The starting design was a helical minibinder of 91 residues, set against a CesT family type III secretion system chaperone from Castellaniella.

Target sequence: MKMSAENKDYENALKNLAAHVGVDEAALLRSGELTIDGVPVGLSLEPGTEAEPVIQVFCPVGMIPQDSADHVHRELLRANAFGVGTGGATFGVQKNTGRVVLAQRLKAESGAQALARTMRHLAGLAQIWQRQLGLQA

Starting design: MSKKEKLKEEFKKEMFKLLDEFEKKPTRKVAKKMVKVLEKFKKKGILDSPILPAVFKYSLDVIWEEAESKEEADRLLRKQASRFRKYVESQ

Predicted complex (target, then binder):
């Protein structure tokens, strides 16, 4: 159930997004990703929400340089506090790559415009933080 | 008392005034003033993160550029302001 093409509400949300932004519907459903202003922004169905689907929206921010890791980790934690430094999103570090990611959750029923706005918002924030923290692409 | 504590009180006073105005009517003019206050206190070294002015400005700009109606824009702008007010209150 959690990994299923049968989740029609999630698939419809992505189809409506594809129509809204003018991209190929089948390609978006297959990849779960759009490139916005040069930033890849991913989409996935949150496990366990199949009855009322929640979309995870996420994008890479960059790799932490070894010589600044302590500083960067502290800044990420401060940014997560109250959601002010992230505009309501959350920083994390991917387990298998060590890559900083920025993520936000959104109900599938919120609609294509809200989803596109969220994706654009995250893409721009990722670029701002990448530059500010000196992260590597 | 301390120089840092006095600066934080000044920051809170200036931002609460602008937040009250913005919540009544979320305009670009008031947002610009809030960004200027953030930049002012960034230079004085009292913001938790020096990136806050850029993030705040960008988040509001996206709302004005992408929202499909004035009503939606106002709702989203007030949501951002509420989040920011909690930050200011914590200083």
């Amino acid at each position: 159930m959690k990994m299923s093409a049968e989740n029609k509400d999630y698939e419809n949300a992505l189809k409506n997004l594809a129509a809204h932004v003018g991209v190929d519907e089948a390609a978006l459903l297959r990849s779960g990703e759009l490139t916005i202003d040069g930033v890849p922004v991913g989409l996935s169905l949150e496990p366990g929400t199949e009855a009322e689907p929640v979309i995870q929206v996420f994008c890479p921010v960059g790799m932490i340089p070894q010589d600044s890791a302590d500083h960067v980790h502290r800044e990420l934690l401060r940014a997560n506090a109250f959601g002010v430094g992230t505009g309501g999103a959350t920083f994390g570090v991917q387990k298998n790559t060590g890559r900083v990611v920025l993520a936000q959750r959104l109900k599938a029923e919120s609609g294509a415009q809200a989803l596109a706005r969220t994706m654009r918002h995250l893409a721009g924030l990722a670029q701002i933080w990448q530059r500010q923290l000196g992260l590597q692409a | 008392m301390s120089k840092k504590e006095k600066l934080k009180e000044e920051f809170k006073k200036e931002m609460f005034k602008l937040l009250d105005e913005f919540e009544k009517k979320p305009t670009r003019k008031v947002a610009k003033k809030m960004v200027k206050v953030l930049e002012k206190f960034k230079k004085k070294g009292i913001l938790d993160s020096p990136i806050l002015p850029a993030v705040f400005k960008y988040s509001l700009d996206v709302i004005w550029e992408e929202a499909e109606s004035k009503e939606e824009a106002d709702r989203l702008l007030r949501k951002q302001a509420s989040r920011f007010r909690k930050y200011v209150e914590s200083q």

Binder helix 3 lay along a target helix, running from target Q132, W129 and I128, past H121, to R120, R117 and Q113. Binder helix 4 also reached target R117, and covered target F82 and the glycine-rich loop around V84. All structures and binding outcomes here were computed, and none was measured in an experiment.

## Step 1: Position 87

The first mutation was Y to V at position 87, and the predicted outcome was a loss of affinity. Binder Y87, on helix 4, had rested against target V84. The variant could not be placed reliably on the target, so its contacts were unknown, but valine may have been too short to reach the loop. The starting design remained the template, the best design so far and the base for the next mutation.

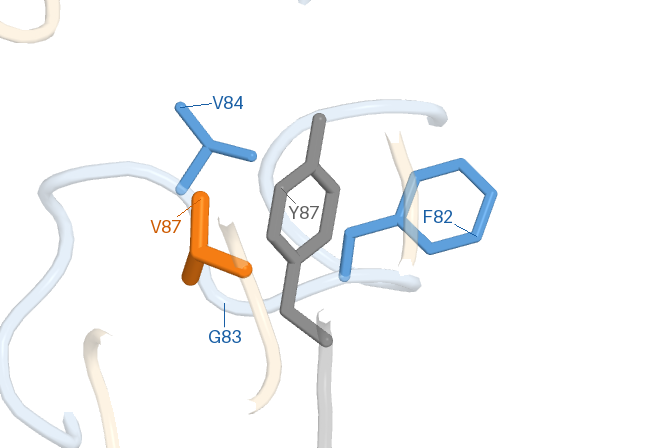
Y to V at position 87, with the old side chain in gray, the new one in orange, and target F82, G83 and V84 in blue. Dashes in these pictures mark polar contacts in a single prediction; the text follows the consensus of the predictions, so the two can differ.

## Step 2: Position 90

S to Y at position 90 gave essentially no change in predicted binding. Both side chains touched target F82, and placing a second aromatic ring beside it apparently added little. The template kept S90.

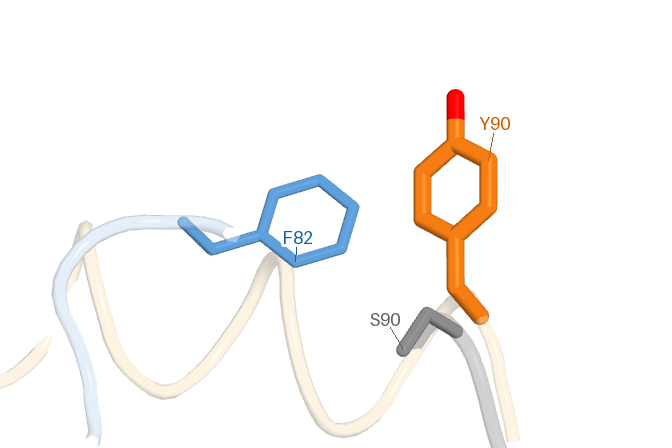
S to Y at position 90, beside target F82.

## Step 3: Position 62

For V to D at position 62, the computed verdict on binding was unfavorable. Binder V62 had sat against target H121, and the variant had no dependable modelled arrangement. Aspartate probably paid a price for bringing a charge, which prefers water, into a packed part of the interface. V62 stayed.

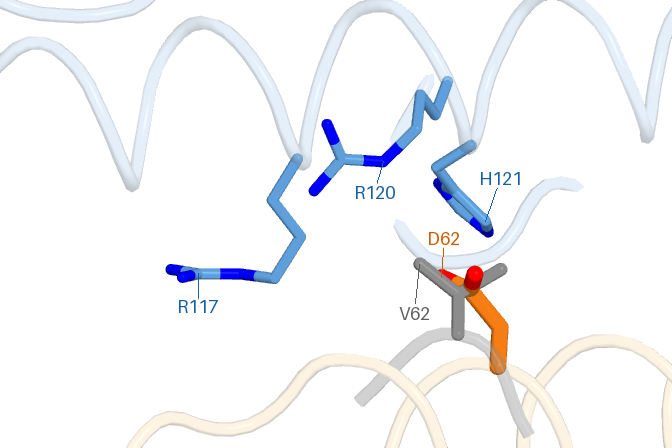
V to D at position 62, with target R117, R120 and H121.

## Step 4: Position 58

With the template as the baseline, Y to D at position 58 sharply lowered predicted affinity. Binder Y58 had hydrogen-bonded to the backbone of target R120 and lain across target H121, G124, L125 and I128. No trustworthy complex emerged for D58. Glycine leaves a hollow on a helix surface, and a ring plausibly covered the one at target G124 far better than a short, charged group could. The mutation was dropped.

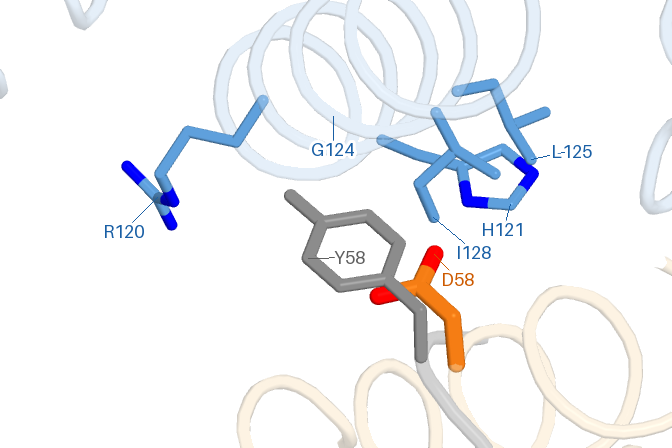
Y to D at position 58, facing target R120, H121, G124, L125 and I128.

## Step 5: Position 51

With I to A at position 51, engagement with the target was predicted to strengthen. Binder I51 had touched target I128, W129 and Q132, and alanine kept the last two. Binder P50 now met target Q132 and binder A54 met target I128, although binder Y58 lost target L125. The smaller side chain seemed to let this end of helix 3 settle closer. A51 entered the template.

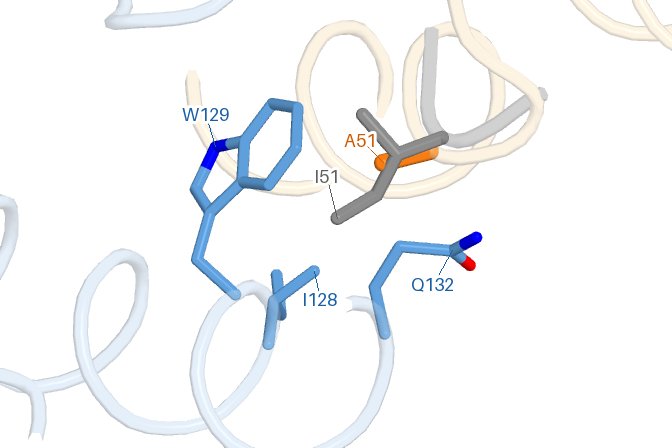
I to A at position 51, near target I128, W129 and Q132.

## Step 6: Position 83

The computed call on R to W at position 83 was worse binding. In the template, binder R83 stretched along target F82, G83, V84 and G88, whereas tryptophan reached only target G87 and G88. A long, flexible arginine could presumably follow this loop in a way that a rigid indole could not. R83 was retained.

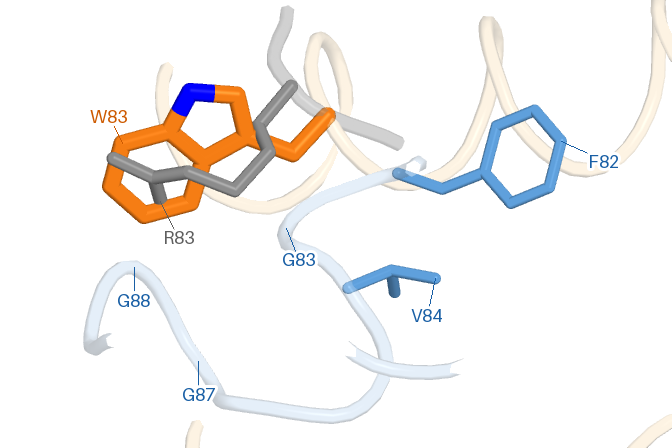
R to W at position 83, with target F82, G83, V84, G87 and G88.

## Step 7: Position 58

For Y to Q at position 58, the predicted outcome was reduced affinity. Glutamine still touched target I128, but gave up the hydrogen bond to the target R120 backbone and the contacts with target H121 and G124. Since a neutral replacement also fell short, the missing ring offered an explanation common to both this result and the aspartate one. The template was unchanged.

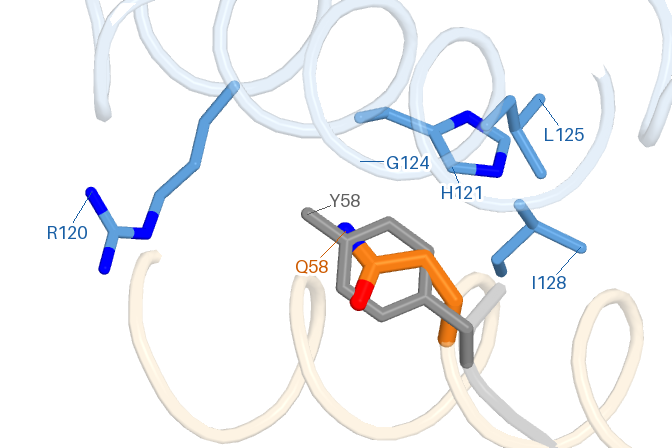
Y to Q at position 58, opposite target R120, H121, G124, L125 and I128.

## Step 8: Position 68

E to N at position 68 made neither a better nor a worse binder in the prediction. This binder loop residue touched target Q113 in either form, suggesting that the contact did not need a negative charge. E68 stayed in place.

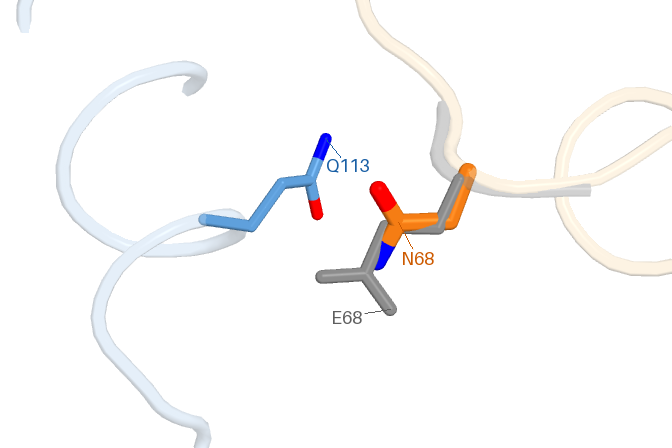
E to N at position 68, next to target Q113.

## Step 9: Position 55

For V to A at position 55, the modelled binding verdict was favorable. Binder V55 had contacted target G85, L125 and W129, while alanine touched only G85. The binder loop before helix 3, however, gained contacts: D48 met target R78, and S49 hydrogen-bonded to target E75 and leaned on target W129. Binder A54 lost target I128.

As at position 51, trimming a branched side chain appeared to let its neighbors approach, and alanine's preference for helices may also have helped. A55 was carried forward.

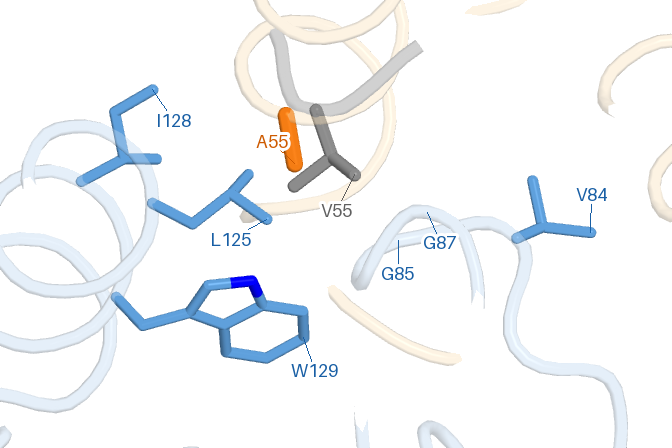
V to A at position 55, among target residues including G85, L125 and W129.

## Step 10: Position 65

Relative to the template, E to W at position 65 left predicted affinity near baseline. Binder E65 had formed a salt bridge with target R120, and tryptophan lay against that same arginine. Aromatic rings can associate well with arginine, so one interaction may have made up for the other. The template kept E65.

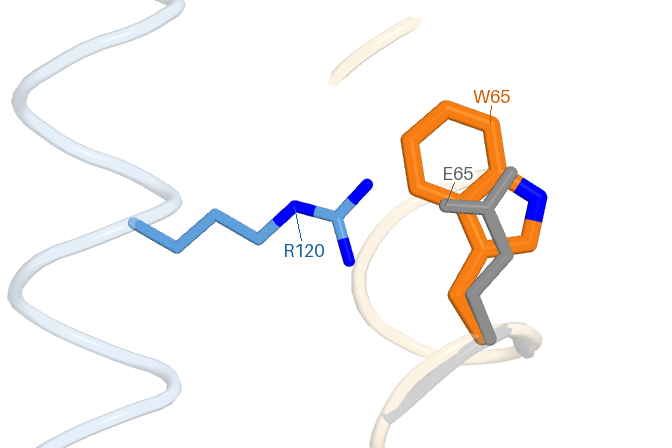
E to W at position 65, beside target R120.

## Step 11: Position 80

With Q to R at position 80, engagement was expected to fade greatly. In the template, binder Q80 hydrogen-bonded to the backbone of target V84. Arginine instead bonded to the backbone of target G87 and rested on that residue. Farther away, binder S49 lost target E75 and W129, and binder E66 stopped packing against target R120. The longer, charged side chain may have shifted the whole binder. Q80 was retained.

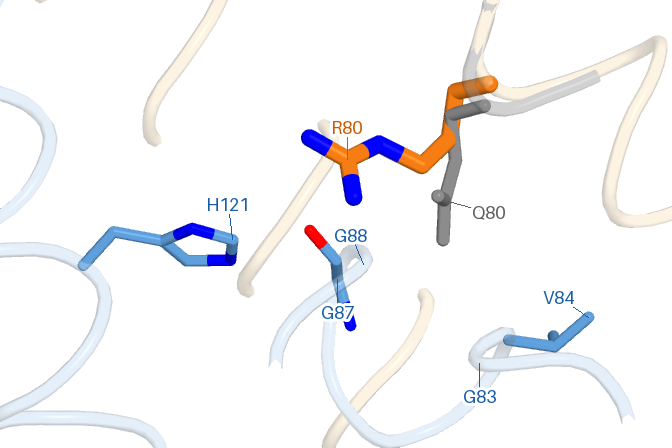
Q to R at position 80, with target G83, V84, G87, G88 and H121.

## Step 12: Position 52

On L to G at position 52, the prediction called for far worse binding. Binder L52 had made a hydrophobic contact with target V84, whereas glycine only grazed target W129 and Q132. Binder D48 and S49 also lost their hold on target R78, E75 and W129. Glycine removed the side chain and probably loosened the start of helix 3 along with the adjoining loop. L52 stayed.

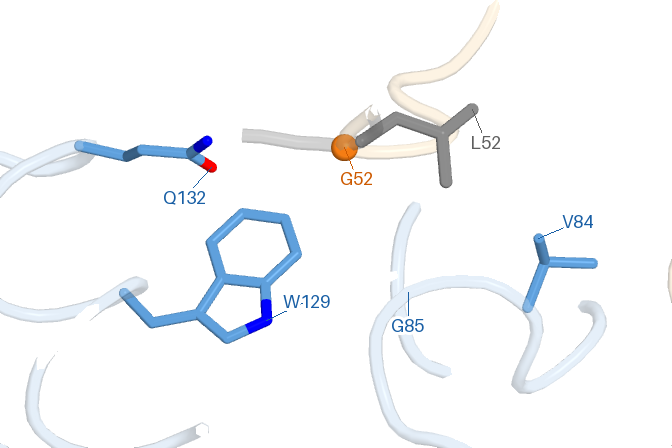
L to G at position 52, near target V84, G85, W129 and Q132.

## Step 13: Position 66

The next mutation was E to T at position 66, and the predicted outcome was a gain of affinity. Threonine gave up the salt bridge and packing with target R120, kept the backbone hydrogen bond to target Q113, and added a hydrogen bond to the existing contact with target R117. Binder Q80 also moved its hydrogen bond from the backbone of target V84 to that of G87.

Exposed salt bridges often contribute little because water competes for both charges, so a short polar contact may have been worth more here. T66 joined the template.

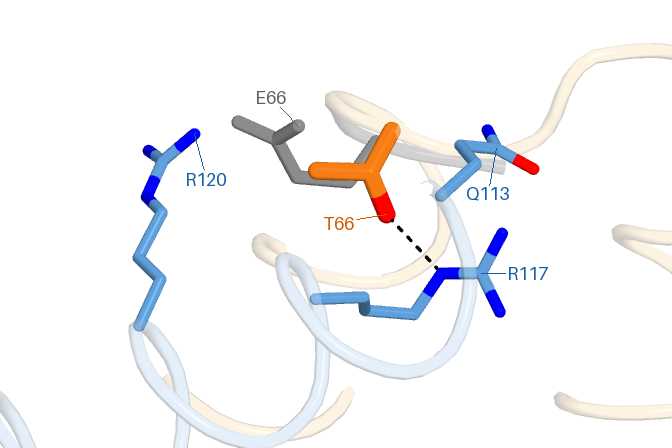
E to T at position 66, with target Q113, R117 and R120.

## Step 14: Positions 49 and 58

S to I at position 49, together with Y to H at position 58, gave a better predicted binder. Binder I49 lost serine's hydrogen bond to target E75 but lay against target R78 as well as W129. Binder H58 covered target H121, G124, L125 and I128, as tyrosine did in the template, and hydrogen-bonded to the backbone of target H121 in place of R120. Binder A54 regained target I128, while binder R83 lost target V84 and binder Y87 lost target F82.

Isoleucine offered more nonpolar surface and histidine preserved a flat ring, but neither was tested alone, so the gain belonged to the pair. Both entered the template.

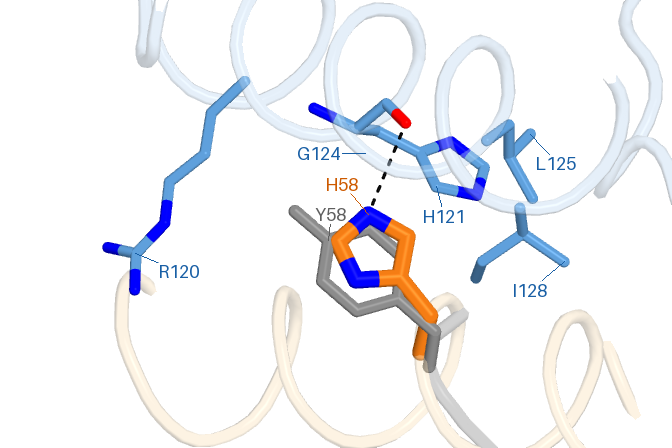
Y to H at position 58, facing target R120, H121, G124, L125 and I128.

## Step 15: Positions 58 and 72

For H to S at position 58 combined with E to Y at position 72, the computed binding verdict was strongly unfavorable. Serine lost histidine's hydrogen bond and broad coverage, and only brushed target I128. Binder E72 had held a hydrogen bond to target Q113 and a salt bridge with target R117, while tyrosine scarcely reached that arginine. Binder T66 also lost its backbone bond to target Q113, though binder R83 regained target V84.

Losing the ring, the acid or both could have explained the result. Neither mutation was kept.

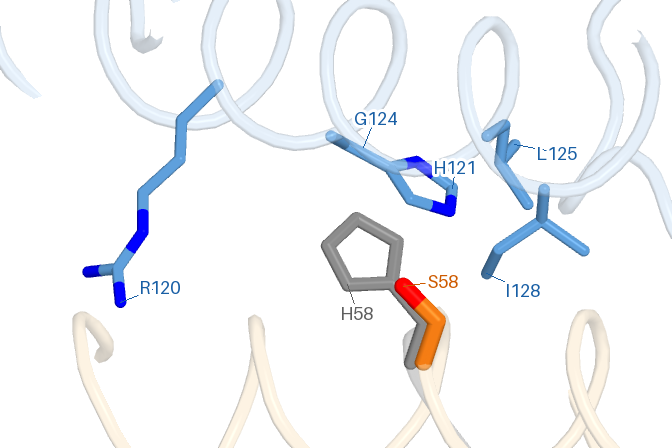
H to S at position 58, opposite target R120, H121, G124, L125 and I128.

## Step 16: Position 79

Compared with the template, K to E at position 79 held predicted affinity about level. Neither side chain at this helix 4 position made lasting contact with the target, which likely explained why reversing the charge mattered so little. The template kept K79.

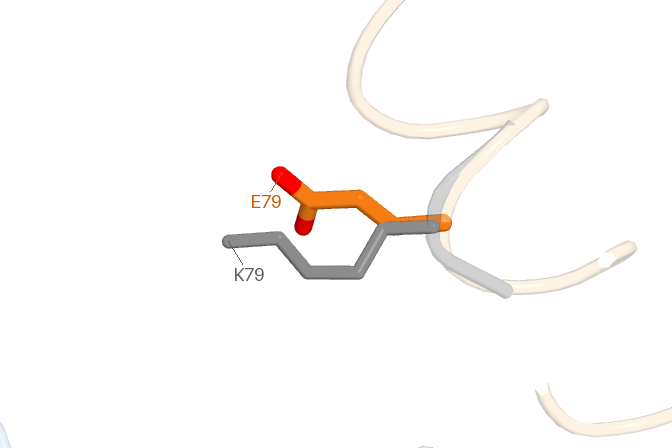
K to E at position 79, with no target residue near enough to be drawn.

## The final design and the target's preferences

The best design was the template from step 14. It carried I49, A51, A55, H58 and T66, ranked far above the start in predicted binding, and had a confidently modelled interface.

Final design: MSKKEKLKEEFKKEMFKLLDEFEKKPTRKVAKKMVKVLEKFKKKGILDIPALPAAFKHSLDVIWETAESKEEADRLLRKQASRFRKYVESQ

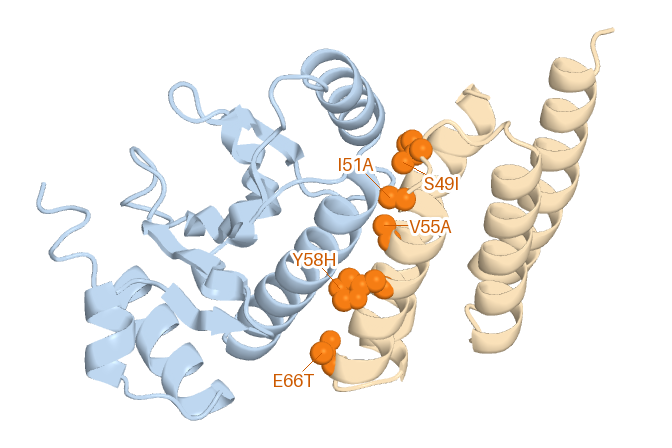
The whole final complex, with the target in pale blue, the binder in pale orange, and the side chains that differ from the start as orange spheres.

Along the target helix, the predictions favored a flat ring at binder position 58, histidine or tyrosine, lying over target G124 and bonding to the nearby backbone. They preferred nonpolar valine to aspartate at binder position 62, against target H121. Near target W129 and G85, they favored alanine over branched side chains at binder positions 51 and 55. Binder I49 suited the same region, though it was tested only alongside H58. Around target Q113 and R117, they favored polar partners: binder T66 and, less certainly, the acidic E72.

At the target's glycine-rich loop, the predictions favored sizable side chains, binder L52 and Y87, against target V84, with flexible hydrogen-bonding ones, binder Q80 and R83, along the backbone. Binder positions 65, 68, 79 and 90 each tolerated the one replacement tried. The choices to avoid for predicted binding were glycine at 52, a side chain without a ring at 58, an acid at 62, arginine at 80, tryptophan at 83 and a short valine at 87.